# Designing a minibinder against a Pseudotabrizicola BLUF domain protein

A tryptophan on one of the target's strands is the landmark of this site, which also takes in neighbouring helices and loops. The target is a BLUF domain-containing protein from Pseudotabrizicola, possibly a single domain of it, and the binder is a helical minibinder of 93 residues. All structures here are computed, and every binding outcome is judged from them, with nothing measured.

Target sequence: MFHHLAYTSAAPEPLCPDRLADLLEVSVRNNTRDGITGVMLYHDQSFFQVLEGERCAVERCYMRILGDTRHVGVLRLWNQPVDERVFSHWAMGYAGPDPLYGYKGPAQDCLTRLLRLAGGSAANEPVALALTRQMYNRFRFGMMRYGGPILT

Starting binder: SEERKKELKELLKKLLEVIIEAAYINPKAAEIAVDAVQLAYENLHGNEESKEELVEKLEELIEEAEEFEELKEQAEDLKEFKEKLKKKVEEKR

Each trial mutates the baseline, meaning the best design so far. Mutations are always in the binder.

## Trial 1: H45Y

In this model, H45Y appears to leave the binder far worse at binding the target. H45, on helix 2, lies against target A123 and hydrogen bonds to its backbone. The variant has no reliable placement, perhaps because the longer tyrosine cannot make that bond in the same space. H45 stays.

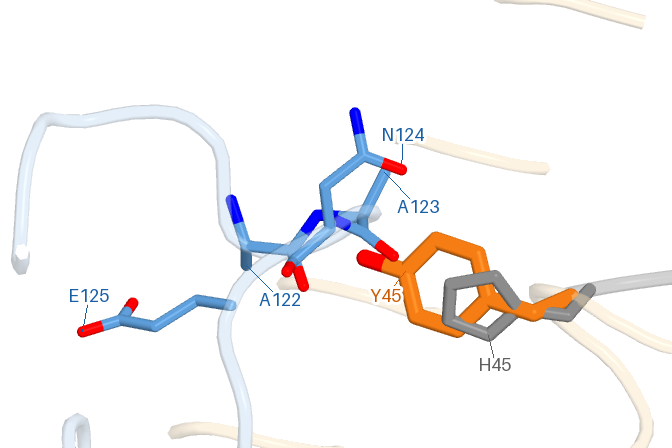
H45Y overlaid on the earlier pose near target A123 and N124, with the old side chain gray, the new one orange and target residues blue. The close-ups each come from a single predicted structure, whose polar contacts are dashed; only those that persist from model to model count as bonds in the text.

## Trial 2: I25M

The predicted outcome of I25M is a loss in target engagement. I25, on helix 1, rests against target L151. With flexible methionine the pose becomes uncertain, so a compact, branched side chain may suit this spot better. The mutation is dropped.

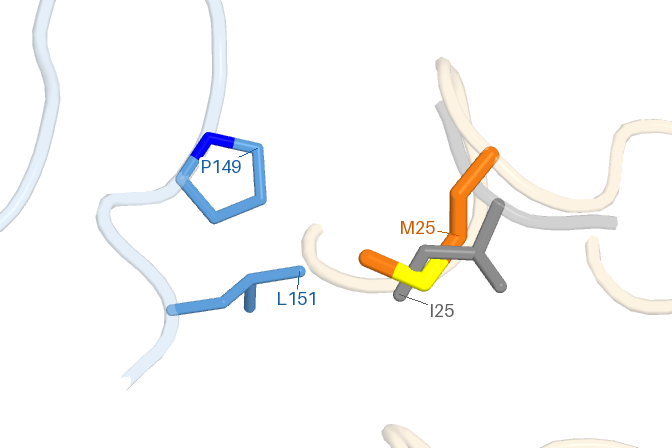
I25M overlaid on the earlier pose beside target P149 and L151.

## Trial 3: K13F, L16A and I25V

My guess from the model is that K13F, L16A and I25V together weaken binding greatly. In the baseline, these helix 1 positions supply a backbone hydrogen bond involving target Q134 (K13) and nonpolar contacts with target A130 and L131 (L16) and L151 (I25). No dependable complex emerges. Shrinking the hydrophobic residues may contribute, but the effects cannot be separated, and none of the mutations is kept.

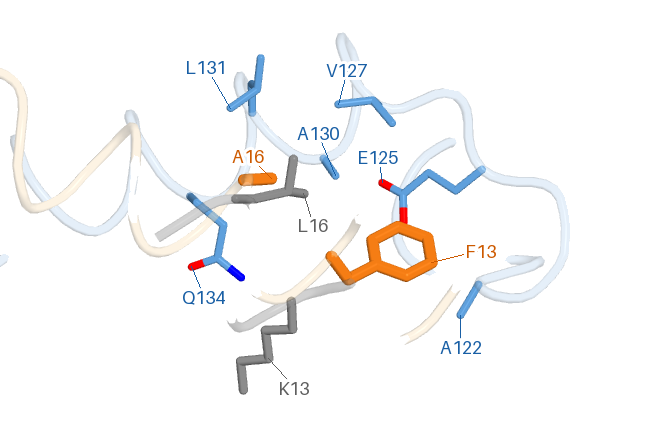
K13F and L16A with target V127, A130, L131 and Q134.

## Trial 4: L16I

L16I appears to leave predicted binding about where it was. The side chain still meets target L131 and trades A130 for Q134. An equally large hydrophobic residue seems to serve about as well, and the baseline is unchanged.

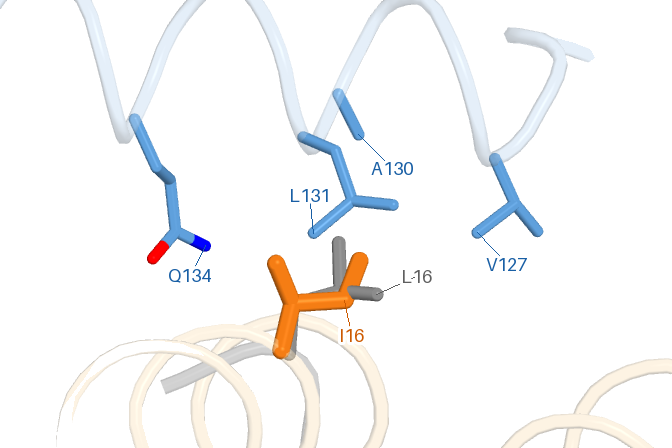
L16I beside target A130, L131 and Q134.

## Trial 5: Y24F and P27R

For Y24F with P27R, the computed outcome is an improvement. Y24 hydrogen bonds to target T8 and the backbone of G73 and G147. F24 lacks the hydroxyl and, in a shifted pose, settles against target T8, S46, M135 and F139, a largely nonpolar setting suited to its ring. On helix 2, where P27 has no lasting contact, R27 lies along target L75 and hydrogen bonds to the backbone of G73 and V74.

The shift also brings binder Y41 onto target W78, while K13 loses its bond to target Q134. Neither mutation can be credited alone, and both enter the baseline.

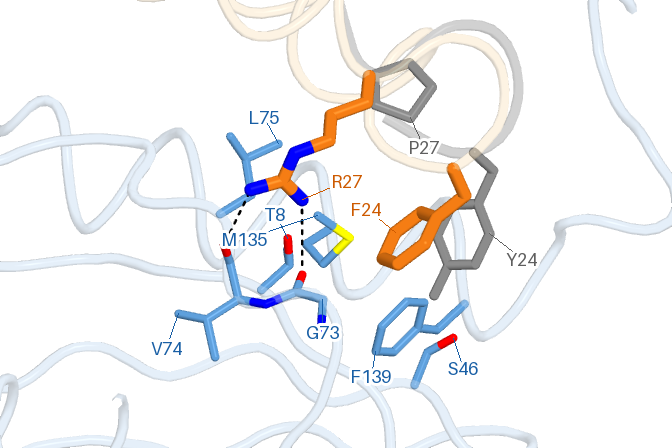
Y24F and P27R, with the old binder overlaid on the new pose, among target T8, G73, V74, L75, M135 and F139.

## Trial 6: Y41G

I expect Y41G to weaken binding. Glycine removes the ring that sits against target W78 and offers no lasting contact in return. It may also loosen helix 2. Y41 is retained.

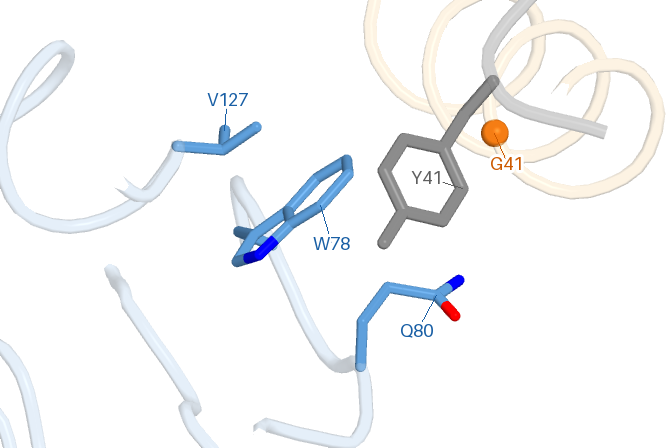
Y41G near target W78 and Q80.

## Trial 7: Q38L

Q38L appears to make the modelled binder worse at binding. Q38, on helix 2, only grazes target W78 and Q80, and leucine meets both more fully. However, the pose shifts, parting binder Y41 from W78 and breaking the bond from R27 to target G73. The local gain seems not to repay those losses, so Q38 stays.

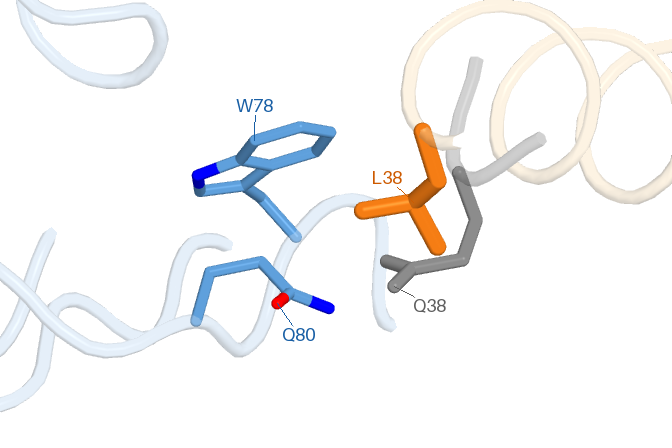
Q38L beside target W78 and Q80.

## Trial 8: R27L and L71K

The combination of R27L and L71K comes out as a predicted loss. Leucine cannot make arginine's hydrogen bonds to the backbone of target G73 and V74, the contact with L75 goes too, and the binder adopts a different pose. Loop position 71 has no persistent target contact with either residue. That makes R27L the likelier cause, though it is not isolated. Both are discarded.

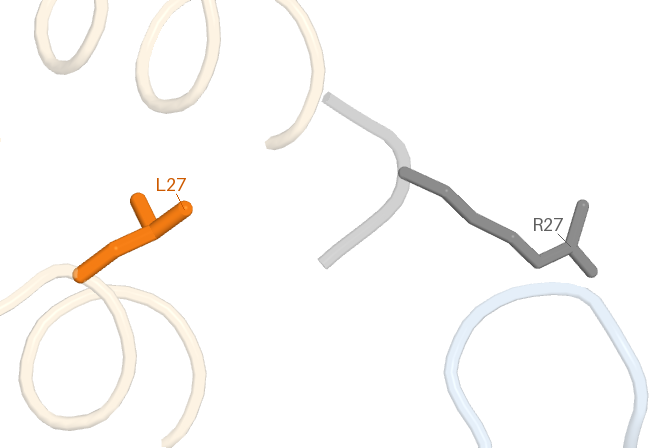
R27L with the old binder overlaid on the new pose, and no target residue near enough to draw.

## Trial 9: L16I, A30Y and E31D

The model suggests that L16I, A30Y and E31D sharply weaken binding. In the baseline, L16 meets target V127 and L131, while on helix 2 A30 skims target L75 and E31 leans on it. The variant cannot be placed with confidence. Since L16I is tolerated in the starting design, suspicion falls on the bulky tyrosine or shorter aspartate near L75. The baseline stands.

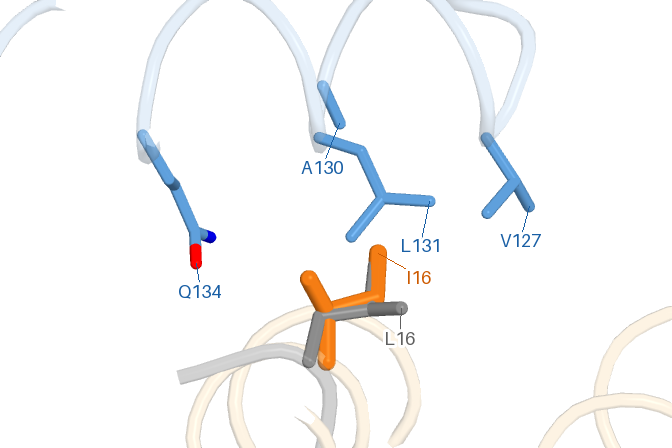
L16I with target V127, A130, L131 and Q134.

## Trial 10: I20K and E70R

In this model, I20K and E70R leave the binder no better or worse at binding. I20, on helix 1, contacts target L131, M135 and R138. K20 instead runs along Q134 and R138, with a backbone hydrogen bond involving R138, and binder F24 loses target M135. In the binder's loop, R70 brings a like charge near R138 where E70 has no regular contact. Gains and costs may cancel, and neither mutation is adopted.

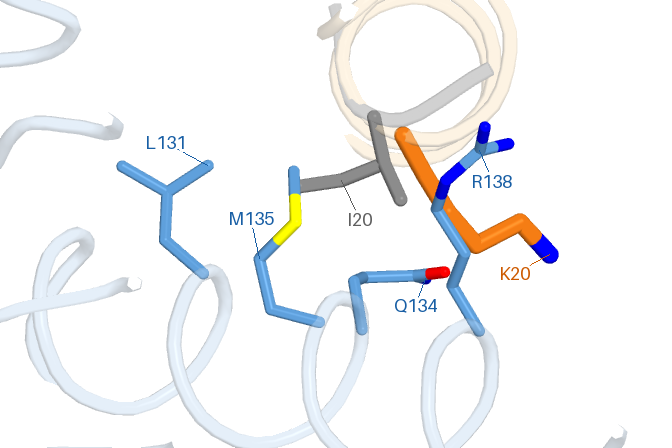
I20K among target L131, Q134, M135 and R138.

## Trial 11: I20V and E21P

The computed result of I20V with E21P is a large loss. Baseline I20 sits against target L131, M135 and R138, and E21 brushes R138, but the variant finds no convincing pose. Proline lacks the amide hydrogen a helix needs and could distort helix 1, though this trial cannot separate the two changes. The pair is rejected.

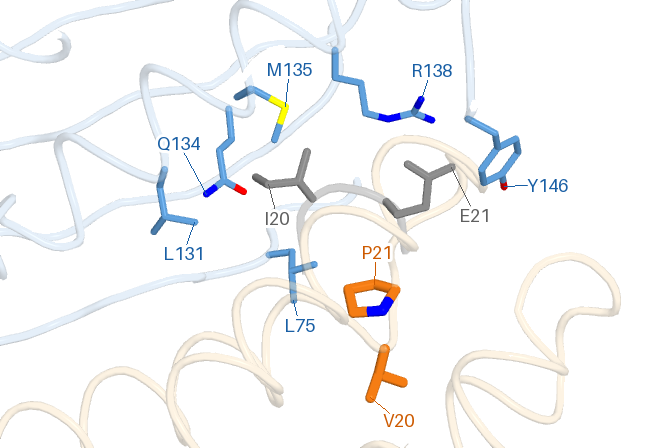
I20V and E21P overlaid on the earlier pose near target L131, M135 and R138.

## Trial 12: E17G

My guess from the prediction is that E17G strengthens binding. This helix 1 position makes only glancing contact with target Q134 before and after, so the contacts do not explain the gain. G17 joins the baseline.

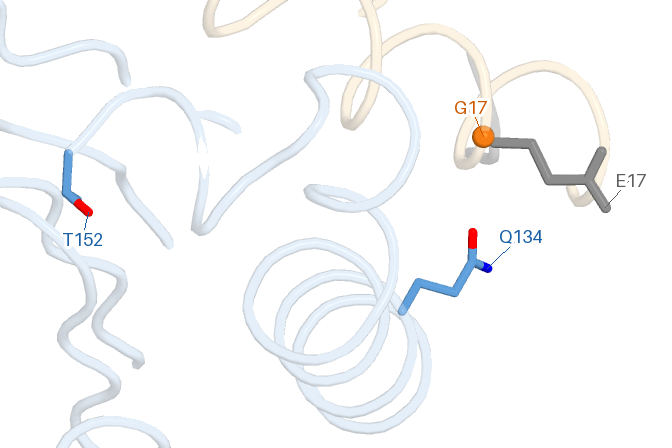
E17G with target Q134 and T152.

## Trial 13: I20V

I20V appears to leave the binder better at binding in the model. Valine keeps the contacts with target M135 and R138 and adds Q134, perhaps because its smaller size lets the helices fit together more closely. This points to proline as the problem in trial 11, although the baseline now also carries G17. V20 is carried forward.

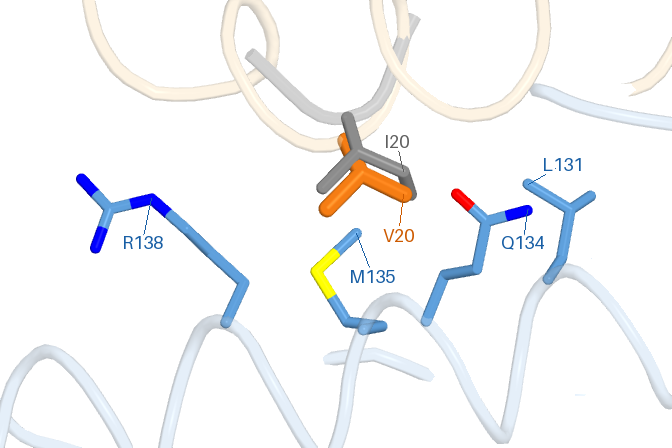
I20V beside target Q134, M135 and R138.

## Trial 14: V20F

The predicted effect of V20F on engagement is a large loss. The ring keeps target M135 and R138, leaves Q134, and reaches T8, F139 and Y146. The pose shifts, separating binder F24 from target T8, L16 from target V127, and G17 from its backbone bond with target Q134. Despite its extra contacts, phenylalanine seems too bulky here. V20 stays.

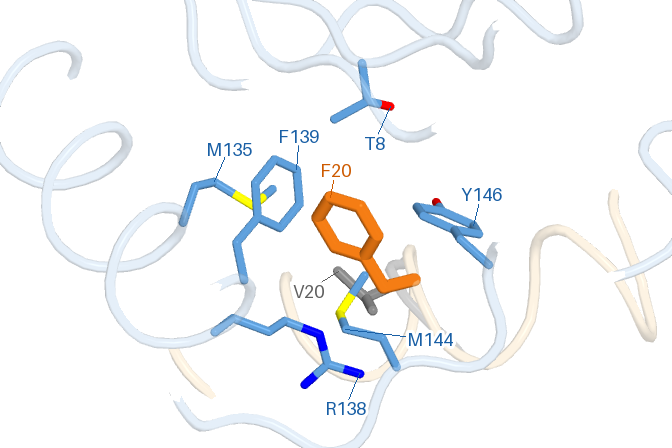
V20F, with the old binder overlaid on the new pose, among target T8, M135, R138, F139 and Y146.

## Trial 15: K13A, L16V and A23L

I expect K13A, L16V and A23L together to strengthen binding. Position 13 remains at the fringe of target Q134. V16 keeps target L131 and exchanges V127 for A130, while binder L12 picks up V127.

The largest contact change is at position 23. Alanine hardly reaches target T8 and L75, whereas leucine nestles against M135 and I150 and forms a backbone-to-backbone hydrogen bond with L151. Binder F24 moves from target T8 and S46 to R138 and P149. Engaging the target's C-terminal loop is a plausible source of the gain, but no mutation is isolated. All three enter the baseline.

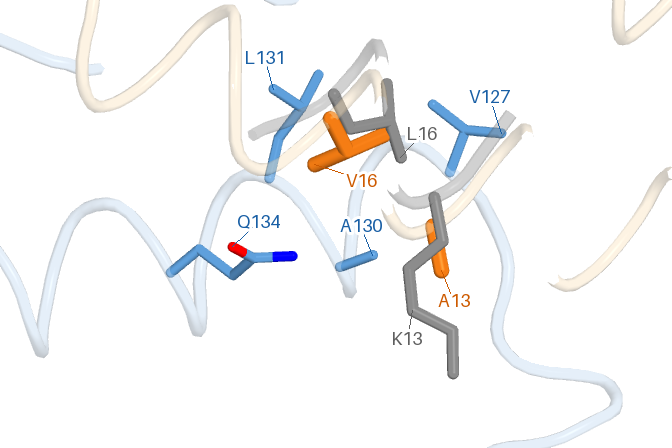
L16V and K13A with target V127, A130, L131 and Q134.

## Trial 16: E21F

E21F appears to worsen modelled binding. E21 now forms a salt bridge with target R138. Phenylalanine can lie against the arginine but cannot pair with its charge. Binder L23 and R27 also lose their bonds to the backbone of target L151, so the cost may extend beyond the salt bridge. E21 is retained.

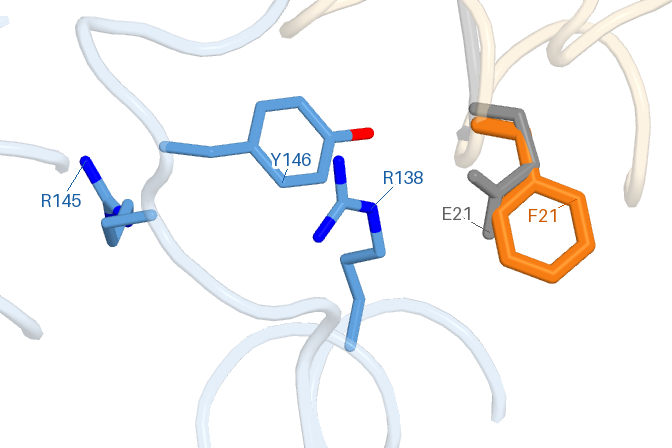
E21F near target R138, R145 and Y146.

## Trial 17: K9Q and I19V

The computed outcome of K9Q with I19V is a loss. On helix 1, K9 hydrogen bonds to target N124, and I19 fits against target L77 and L131. Both replacements are shorter and make only faint contact. Binder L23 also loses target I150 and L151, and F24 loses P149. Reduced reach at either position could be responsible, and neither mutation is kept.

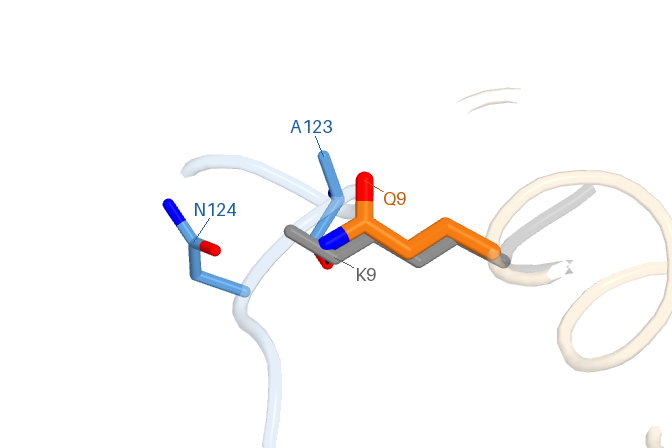
K9Q beside target A123 and N124.

## The final design

The best design is the one from trial 15, carrying K13A, L16V, E17G, I20V, A23L, Y24F and P27R. It is predicted to bind far better than the start, with a confidently modelled interface.

Final binder: SEERKKELKELLAKLVGVIVEALFINRKAAEIAVDAVQLAYENLHGNEESKEELVEKLEELIEEAEEFEELKEQAEDLKEFKEKLKKKVEEKR

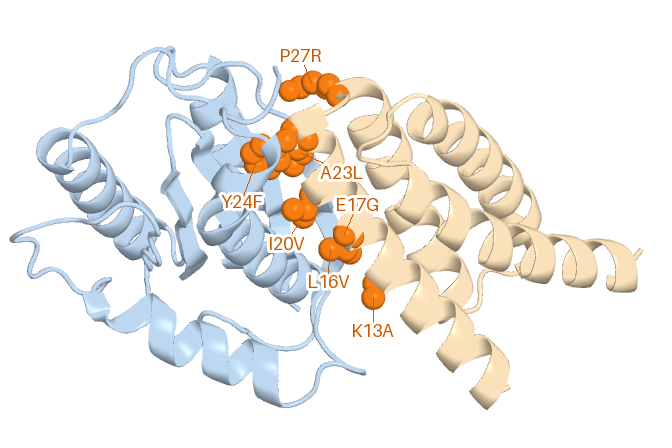
The final complex, with the target pale blue, the binder pale orange and side chains that differ from the start shown as orange spheres.

## What this target wants

The predictions favor a closely sized hydrophobic face on helix 1. Binder L12, V16 and I19 cover target V127, A130, L131 and L77, and a small valine at 20 fits against Q134, M135 and R138. Leucine at 23 and phenylalanine at 24 engage target M135, F139 and the C-terminal loop, though each is introduced only alongside other mutations. On helix 2, V34 meets target L77, while V37 and an aromatic ring at 41 cover W78.

The favored polar contacts need reach and suitable chemistry: K9 to target N124, an acidic E21 to R138, R27 to the backbone of G73 and L151, and Q38 to Q80. The predictions argue against a bulky ring at 20, proline within helix 1, glycine at 41, and hydrophobic replacements at 21, 38 and probably 27. M25 and Y45 also fare poorly in the starting design. Added local contact tends not to pay when it displaces the rest of the interface.